# Fitting a minibinder to AmmeMemoRadiSam system protein A

This site on the bacterial AmmeMemoRadiSam system protein A posed a problem of mixed chemistry. Aromatic and aliphatic side chains lay among charged groups and exposed backbone, so a 93-residue minibinder had to cover greasy surface without stranding polar atoms. All structures here were computed, and every outcome reflects a predicted interface score rather than a measured affinity.

Target sequence: MDLTAADKAILLTIARSAVESAVTDTTLQDLDTRFDYSPSLKMRAGAFVTLEKHHRLRGCVGLIEGERELYWTVNEAAISAALYDSRFNPVERDEIKDLFIEISVLSPLETIKNPDEVVVGKHGLLIISGRHHGLLLPQVAVEHRWDRKTFLEQTCVKAYLPKEAWQWKETAIQVFTANVFDESILKN

Starting binder: SSEDDREFERLINEFADLIRELPPEEQDPHNQVLRLMRIFLERYLRRRRRRSRAPLPVHIRFLIRQIIDLMEVAPPDVRRVLERALRFLRRLQ

Predicted complex (target, then binder):
Amino acid sequence: MDLTAADKAILLTIARSAVESAVTDTTLQDLDTRFDYSPSLKMRAGAFVTLEKHHRLRGCVGLIEGERELYWTVNEAAISAALYDSRFNPVERDEIKDLFIEISVLSPLETIKNPDEVVVGKHGLLIISGRHHGLLLPQVAVEHRWDRKTFLEQTCVKAYLPKEAWQWKETAIQVFTANVFDESILKN
Amino acid sequence: SSEDDREFERLINEFADLIRELPPEEQDPHNQVLRLMRIFLERYLRRRRRRSRAPLPVHIRFLIRQIIDLMEVAPPDVRRVLERALRFLRRLQ
């Protein structure tokens, strides 16, 4: 996915506005007409919005494959990261000024047959076995300093599967990459 | 508040009771969804008190997705309560 600096600025603006609107219960302009969206922003793609406060995780929610356009997906993910990350209480009005927003735009998912194809630092993982599925973003393995085996095991745990489930014949392993950018690009 | 508001609150309470009967190692995924349902109810009721009929479509879609994912692994009695919660949420869309 090729995103220009202008595309990224629009997505970050959408995410921040969505968080503010959600936290303050205010109504925003119609998202579909708010900006002159490039073709890239109108493509369907998965995305995650990460909120940090004082250099610590405050919320991170996203959609794996996006049911709608990327600009819409980022809006939904931002609201969910602020209010509906079950690890955290909802973001409060007085926290908004301390938030720092990062967006991860996902490539299309690709099924791999050989787990050795997983590259820590490049790939995110989606593991699917029967009704269970679990996803971890590429940066998660790097942040925890996991090797490939541990990354596979922890993605199984995320899916509520035994650590060894990545080895099962019926388990699908899918990889993707992420284009990651944050509000530091908006300096000015 | 309306009978619908009390219905969803009763569903939340019924779900919480069922979670306490689960093996401890299975409770966390269910408690995560329970917490999301409570956050939604609080925001929904707040909008009702302000006489706002503004829909919460992002909130409803996200919660529906979380409930459906949990139902895939939930025991039958939990699944039945979650199905009723889904029916309620879909009426709001």
């Amino acid at each position: 996915m090729d995103l220009t600096a202008a595309d990224k600025a629009i997505l970050l603006t959408i995410a921040r506005s969505a968080v503010e609107s959600a936290v303050t219960d205010t109504t925003l302009q119609d998202l579909d007409t708010r900006f002159d969206y490039s073709p890239s922003l109108k493509m369907r793609a998965g995305a995650f919005v990460t909120l940090e406060k004082h250099h610590r995780l405050r919320g991170c929610v996203g959609l794996i494959e996006g049911e709608r356009e990327l600009y819409w997906t980022v809006n939904e993910a931002a609201i969910s990261a602020a209010l509906y990350d079950s690890r955290f209480n909802p973001v409060e009005r007085d926290e908004i000024k301390d938030l720092f927003i990062e967006i991860s735009v996902l490539s299309p998912l690709e099924t791999i047959k050989n787990p050795d194809e997983v590259v820590v630092g490049k790939h995110g993982l989606l593991i699917i076995s029967g009704r269970h599925h679990g996803l971890l973003l590429p940066q998660v393995a790097v942040e925890h300093r996991w090797d490939r085996k541990t990354f596979l095991e922890q993605t199984c745990v995320k899916a509520y599967l035994p650590k060894e489930a990545w080895q099962w014949k019926e388990t699908a392993i899918q990889v993707f990459t992420a284009n990651v950018f944050d509000e530091s690009i908006l300096k000015n | 508040s309306s009978e619908d508001d009390r219905e969803f609150e009763r569903l939340i309470n019924e779900f919480a009771d069922l979670i306490r009967e689960l093996p401890p190692e299975e409770q966390d995924p269910h408690n995560q969804v329970l917490r999301l349902m409570r956050i939604f109810l609080e925001r929904y009721l707040r909008r009702r008190r302000r006489r706002s009929r503004a829909p919460l479509p992002v909130h409803i879609r996200f919660l529906i997705r979380q409930i459906i994912d949990l139902m895939e692994v939930a025991p039958p009695d939990v699944r039945r309560v979650l199905e009723r919660a889904l029916r309620f949420l879909r009426r709001l869309q």

The binder faced the target mainly through its second and third helices. Each mutant was made from, and compared with, the best design so far. Substitutions always refer to the binder.

## Asp69Ser

Asp69, in helix 3, only grazed the target's His133. The serine mutant ranked about level with the start and was not kept. Ser69 was equally peripheral, and a new salt bridge from binder Arg65 to target Glu76 brought no evident gain.

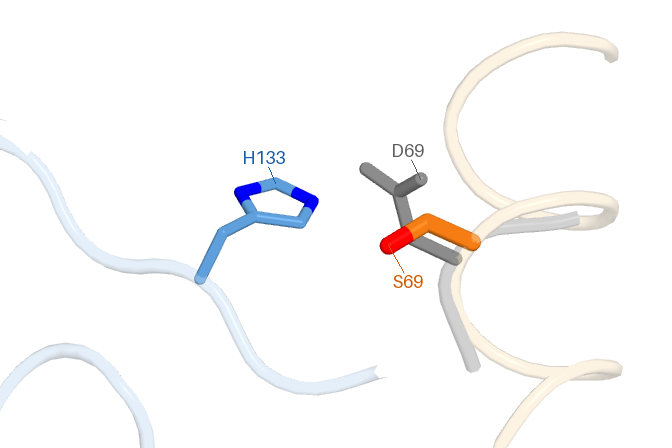
Asp69Ser beside target His133, with the old side chain in gray, the new one in orange and the target in blue. Only one of the repeated predictions is pictured each time, with dashes for its possible hydrogen bonds; only those that persist from model to model count as bonds in the text.

## Arg35Ile and Arg50Phe

In helix 2, Arg35 lay against target Ser86 and Asn89 and hydrogen-bonded to Asn89 and the Phe88 backbone, while Arg50 paired with target Asp25. The double mutant scored far below the start, and no reliable binding arrangement emerged. Both substitutions removed charge and hydrogen-bond donors, so either could have been responsible.

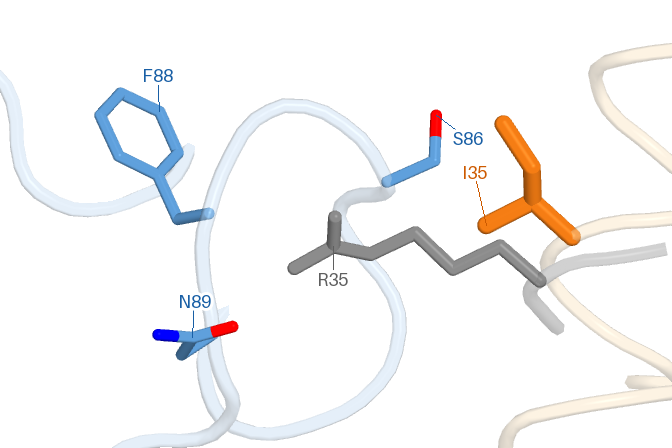
Arg35Ile with target Ser86, Phe88 and Asn89.

## Arg43Lys

Arg43, in helix 2, touched target Leu83, formed a salt bridge with Asp25 and hydrogen-bonded to the Ala22 backbone. Lysine was predicted to weaken binding, and the complex could not be modelled confidently. Since the charge was preserved, arginine's reach or broad guanidinium group probably mattered.

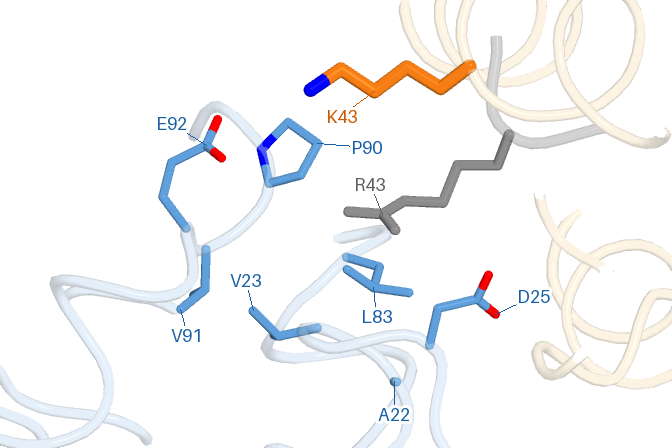
Arg43Lys among target residues including Ala22, Asp25 and Leu83.

## Arg35Thr

This substitution changed only Arg35, the partner of the target's loop from Ser86 to Asn89. The mutant was far inferior by the score, with no dependable placement on the target. Threonine, like isoleucine, is short and branched, and probably could not supply arginine's long-reaching hydrogen bonds.

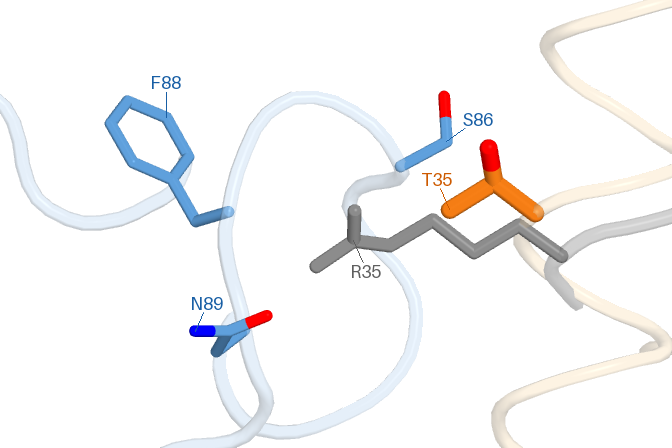
Arg35Thr facing target Ser86, Phe88 and Asn89.

## Gln66Glu and Leu86Ile

Neither Gln66 in helix 3 nor Leu86 in helix 4 touched the target consistently. Replacing both gave a mutant that ranked lower and had no trustworthy docked structure. The contacts offered no explanation, and the two effects could not be separated.

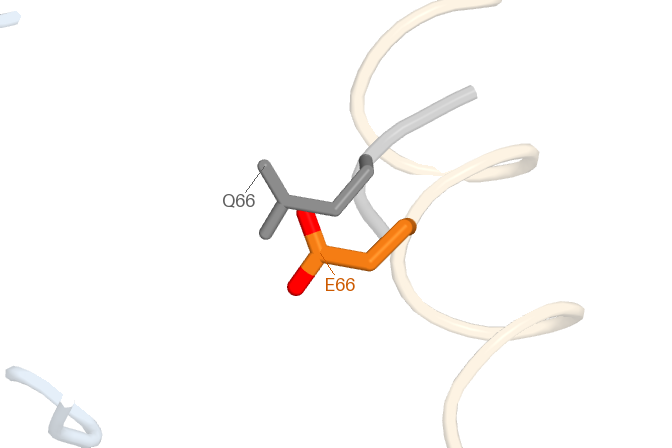
Gln66Glu, with no target residue near enough to draw.

## Gln32Met

Gln32, in helix 2, rested against target Ser86. With methionine there, the design scored below the start, and its position on the target was uncertain. This polar loop may have preferred an amide to a thioether of similar length.

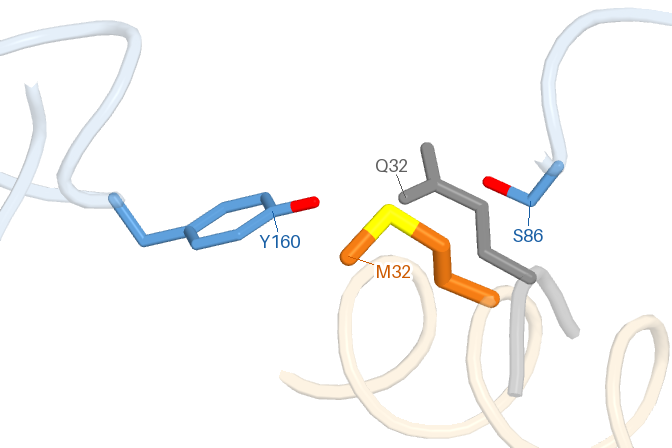
Gln32Met near target Ser86 and Tyr160.

## Ile39Met

Ile39, in helix 2, packed against target Tyr84 and Pro90. Methionine was predicted to strengthen binding greatly, and this mutant became the best design so far.

Met39 kept the same partners. Elsewhere, binder Tyr44 gained a hydrogen bond to target Tyr84, and binder Arg65 a salt bridge to target Glu76. Binder Leu36 left target Ser86, and binder Arg43 lost its bridge to target Asp25. The flexible, unbranched chain may have let the helices settle differently.

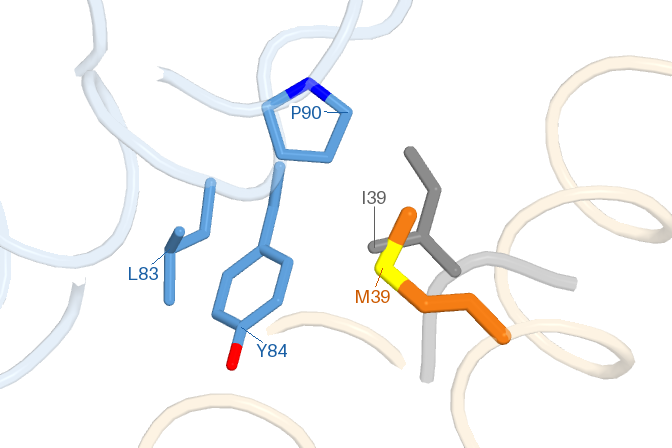
Ile39Met against target Leu83, Tyr84 and Pro90.

## Glu72Gln

Glu72, in helix 3, met target Arg131 through packing, a salt bridge and a backbone hydrogen bond. Glutamine left the ranking essentially unchanged and was not adopted. Only the packing survived, suggesting that those polar interactions contributed little.

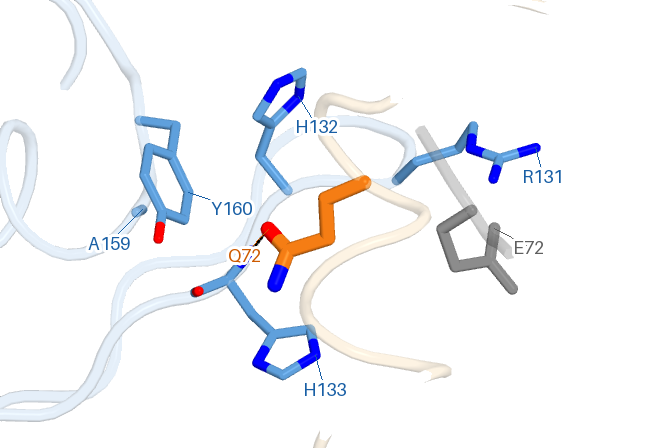
Glu72Gln near target Arg131, His132 and His133.

## Arg61Pro and Phe62Ser

In helix 3, Arg61 lay on target Trp72 and paired with Glu76, while Phe62 covered target Val61, Ser80 and Tyr84. The double mutant ranked far lower, and no credible complex was predicted. Proline could have disrupted the helix and serine could have left a cavity, but neither was tested alone.

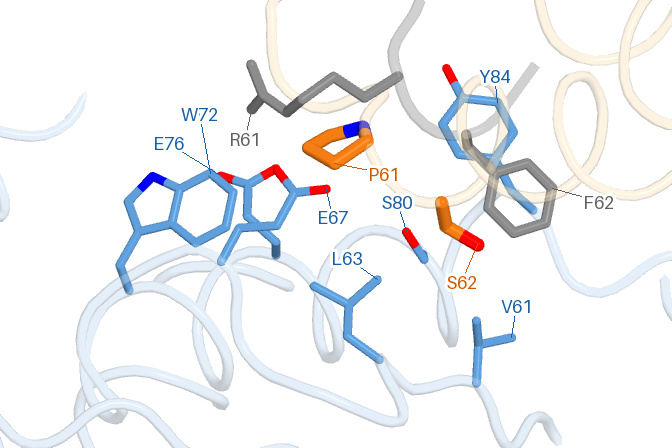
Arg61Pro and Phe62Ser with target residues including Val61, Trp72, Glu76, Ser80 and Tyr84.

## Met39Ile and His59Glu

Met39 touched target Tyr84 and Pro90, and His59, in helix 3, also leaned on Tyr84. The double mutant was superior by the score, so both substitutions were carried forward.

Ile39 kept the same partners, while Glu59 packed against target Leu83 and Tyr84 and hydrogen-bonded to the tyrosine, which binder Tyr44 no longer did. Binder Gln32 gained a hydrogen bond to target Tyr160, and binder Arg35 and Leu36 gained contact with target Ser86.

This design differed from the start only by His59Glu, so glutamate accounted for its advantage over the start, perhaps because a carboxylate accepts a tyrosine's hydrogen bond well. Whether restoring isoleucine helped remained unknown.

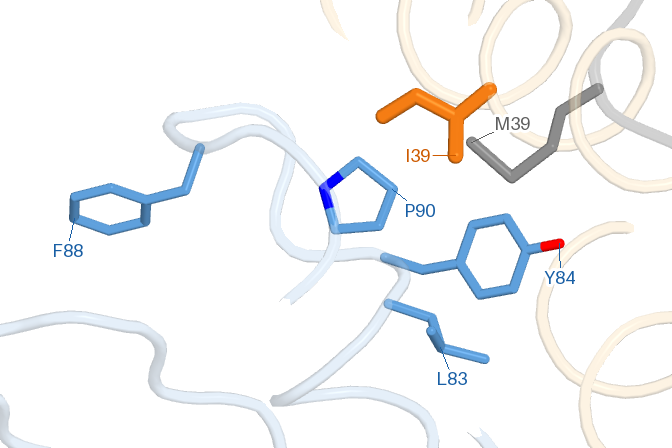
Met39Ile with target Leu83, Tyr84, Phe88 and Pro90.

## Glu59Leu

Glu59 contacted target Leu83 and hydrogen-bonded to Tyr84. Leucine scored far below the best design so far. It touched only Tyr84, and the binder shifted. Binder Asp69 gained a hydrogen bond to target His133, but binder Gln32 lost its bond to target Tyr160, and binder Arg35 and Leu36 stopped packing on target Ser86. The carboxylate seemed to help position the whole interface.

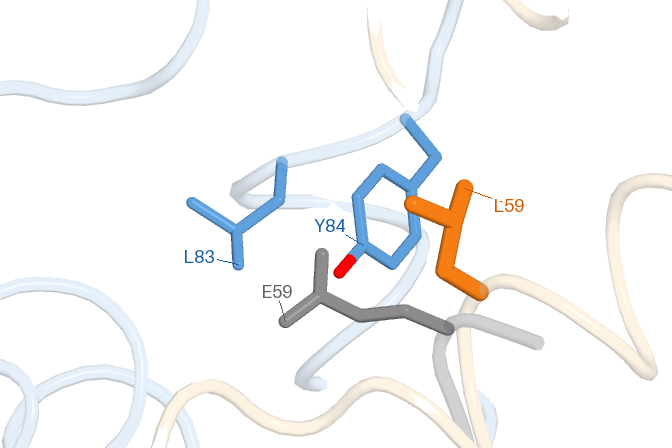
Glu59Leu beside target Leu83 and Tyr84.

## Glu59Gln and Arg65Lys

Glu59 engaged target Leu83 and Tyr84, while Arg65, further along helix 3, touched target Leu63 and bridged Glu67 and Glu76. Together these conservative substitutions were predicted to weaken binding sharply, leaving no reliable model. The lost negative charge, lysine's narrower charged group, or both may have been responsible.

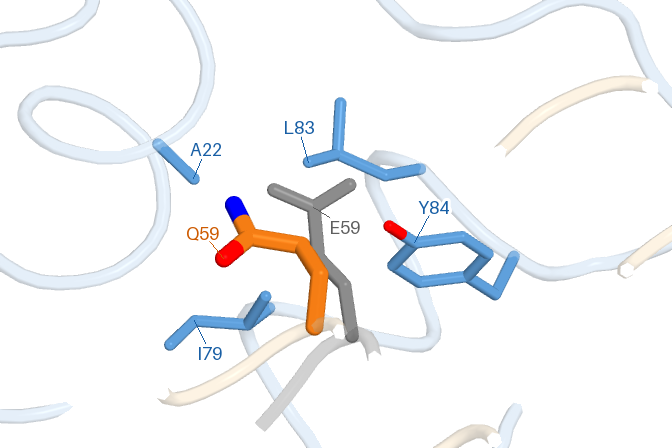
Glu59Gln with target Ala22, Ile79, Leu83 and Tyr84.

## Arg53Leu

Arg53, in the loop between helices 2 and 3, hydrogen-bonded to target Thr27. The leucine mutant ranked higher and became the best design so far. Leu53 made no lasting target contact, but binder Arg46 gained a salt bridge to target Asp25. The benefit was probably indirect, perhaps from reduced crowding of positive charge in this arginine-rich stretch.

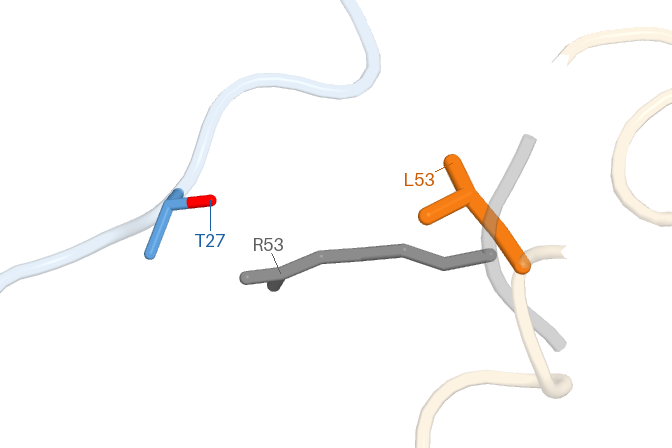
Arg53Leu near target Thr27.

## Glu59His

This substitution returned histidine to the position where Glu59 met target Leu83 and Tyr84. The result was far inferior by the score and could not be placed with confidence. His59 had hydrogen-bonded to that tyrosine in the starting design, so glutamate's advantage probably involved charge or shape as well.

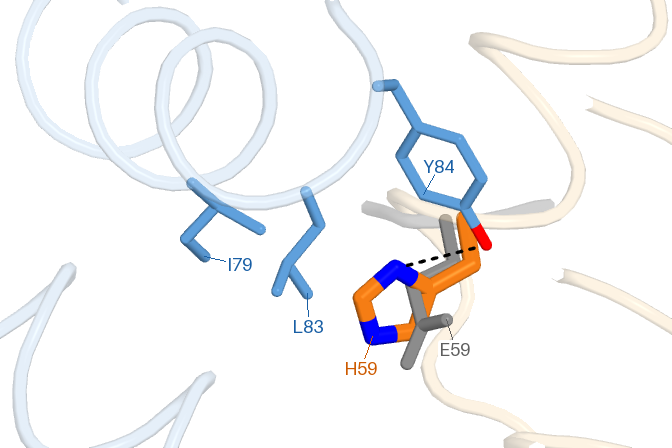
Glu59His with target Ile79, Leu83 and Tyr84.

## Asp69Glu

Asp69 now packed against target His133. Lengthening it to glutamate made little difference to the score, and aspartate was retained. Glu69 added a hydrogen bond to the histidine, while binder Glu72 lost its salt bridge to target Arg131. As with serine, this position appeared tolerant.

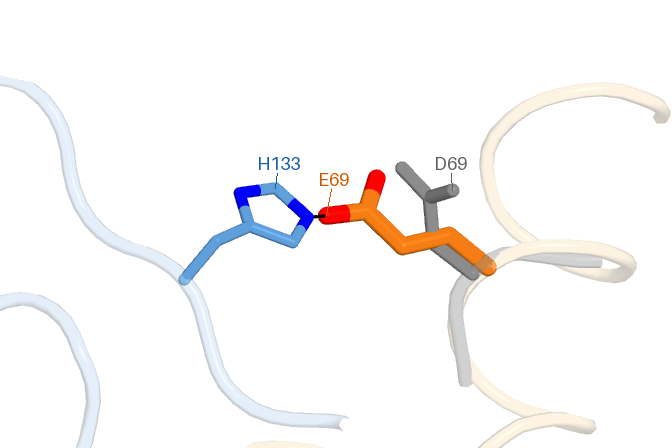
Asp69Glu beside target His133.

## Arg43Lys

In the best design so far, Arg43 paired with target Asp25 and touched Leu83. The lysine mutant ranked far lower. Lys43 kept both interactions and hydrogen-bonded to the target's Ala22 backbone, but binder Leu56 lost contact with Ala22 and binder Glu59 with Leu83. Arginine's shape may have supported the surrounding packing.

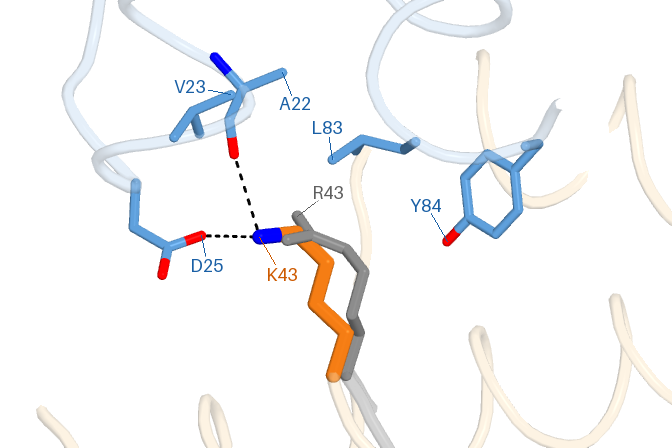
Arg43Lys with target Ala22, Val23, Asp25, Leu83 and Tyr84.

## Val58Glu

Val58, in helix 3, packed against target Glu76 and Ile79. Glutamate was predicted to weaken binding substantially. Glu58 kept those partners, reached target Trp72 and hydrogen-bonded to Asn75, while binder Glu72 lost its bridge to target Arg131. Placing a carboxylate against a hydrophobic residue and another acid probably cost more than the added contacts repaid.

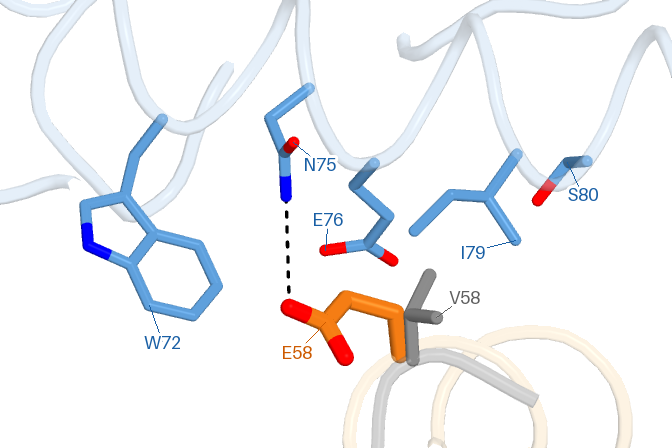
Val58Glu with target Trp72, Asn75, Glu76, Ile79 and Ser80.

## The final design

The best design overall carried Arg53Leu and His59Glu. It ranked far above the start, with a confidently predicted interface.

Final binder: SSEDDREFERLINEFADLIRELPPEEQDPHNQVLRLMRIFLERYLRRRRRRSLAPLPVEIRFLIRQIIDLMEVAPPDVRRVLERALRFLRRLQ

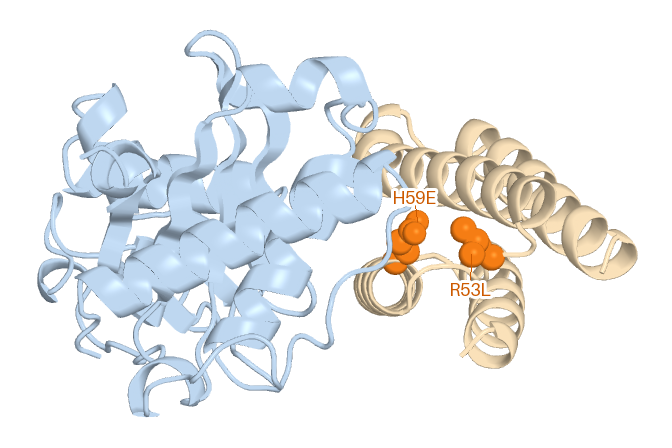
The final complex, with the target in pale blue, the binder in pale orange and side chains differing from the start as orange spheres.

## What the predictions favored

The modelled interface centred on target Tyr84, surrounded by hydrophobic binder residues Leu36, Ile39, Phe40 and Phe62. The predictions favored glutamate at binder position 59 as its hydrogen-bond partner, over histidine or leucine. Methionine outdid isoleucine at 39 alongside His59 but was never tried with Glu59.

Around that centre, they favored binder Arg35 and Gln32 against the target's Ser86 loop, Arg43 near target Asp25, uncharged Val58 against target Ile79, and leucine over arginine at binder position 53. Binder Arg50, Arg61 and Arg65 paired with target acids, though they, like Phe62, were changed only in double mutants. Binder positions 69 and 72 tolerated the polar alternatives tried.

The predictions argued against shortening Arg35, treating lysine as equivalent to Arg43, or placing an acid at binder position 58, even when a substitution added a hydrogen bond.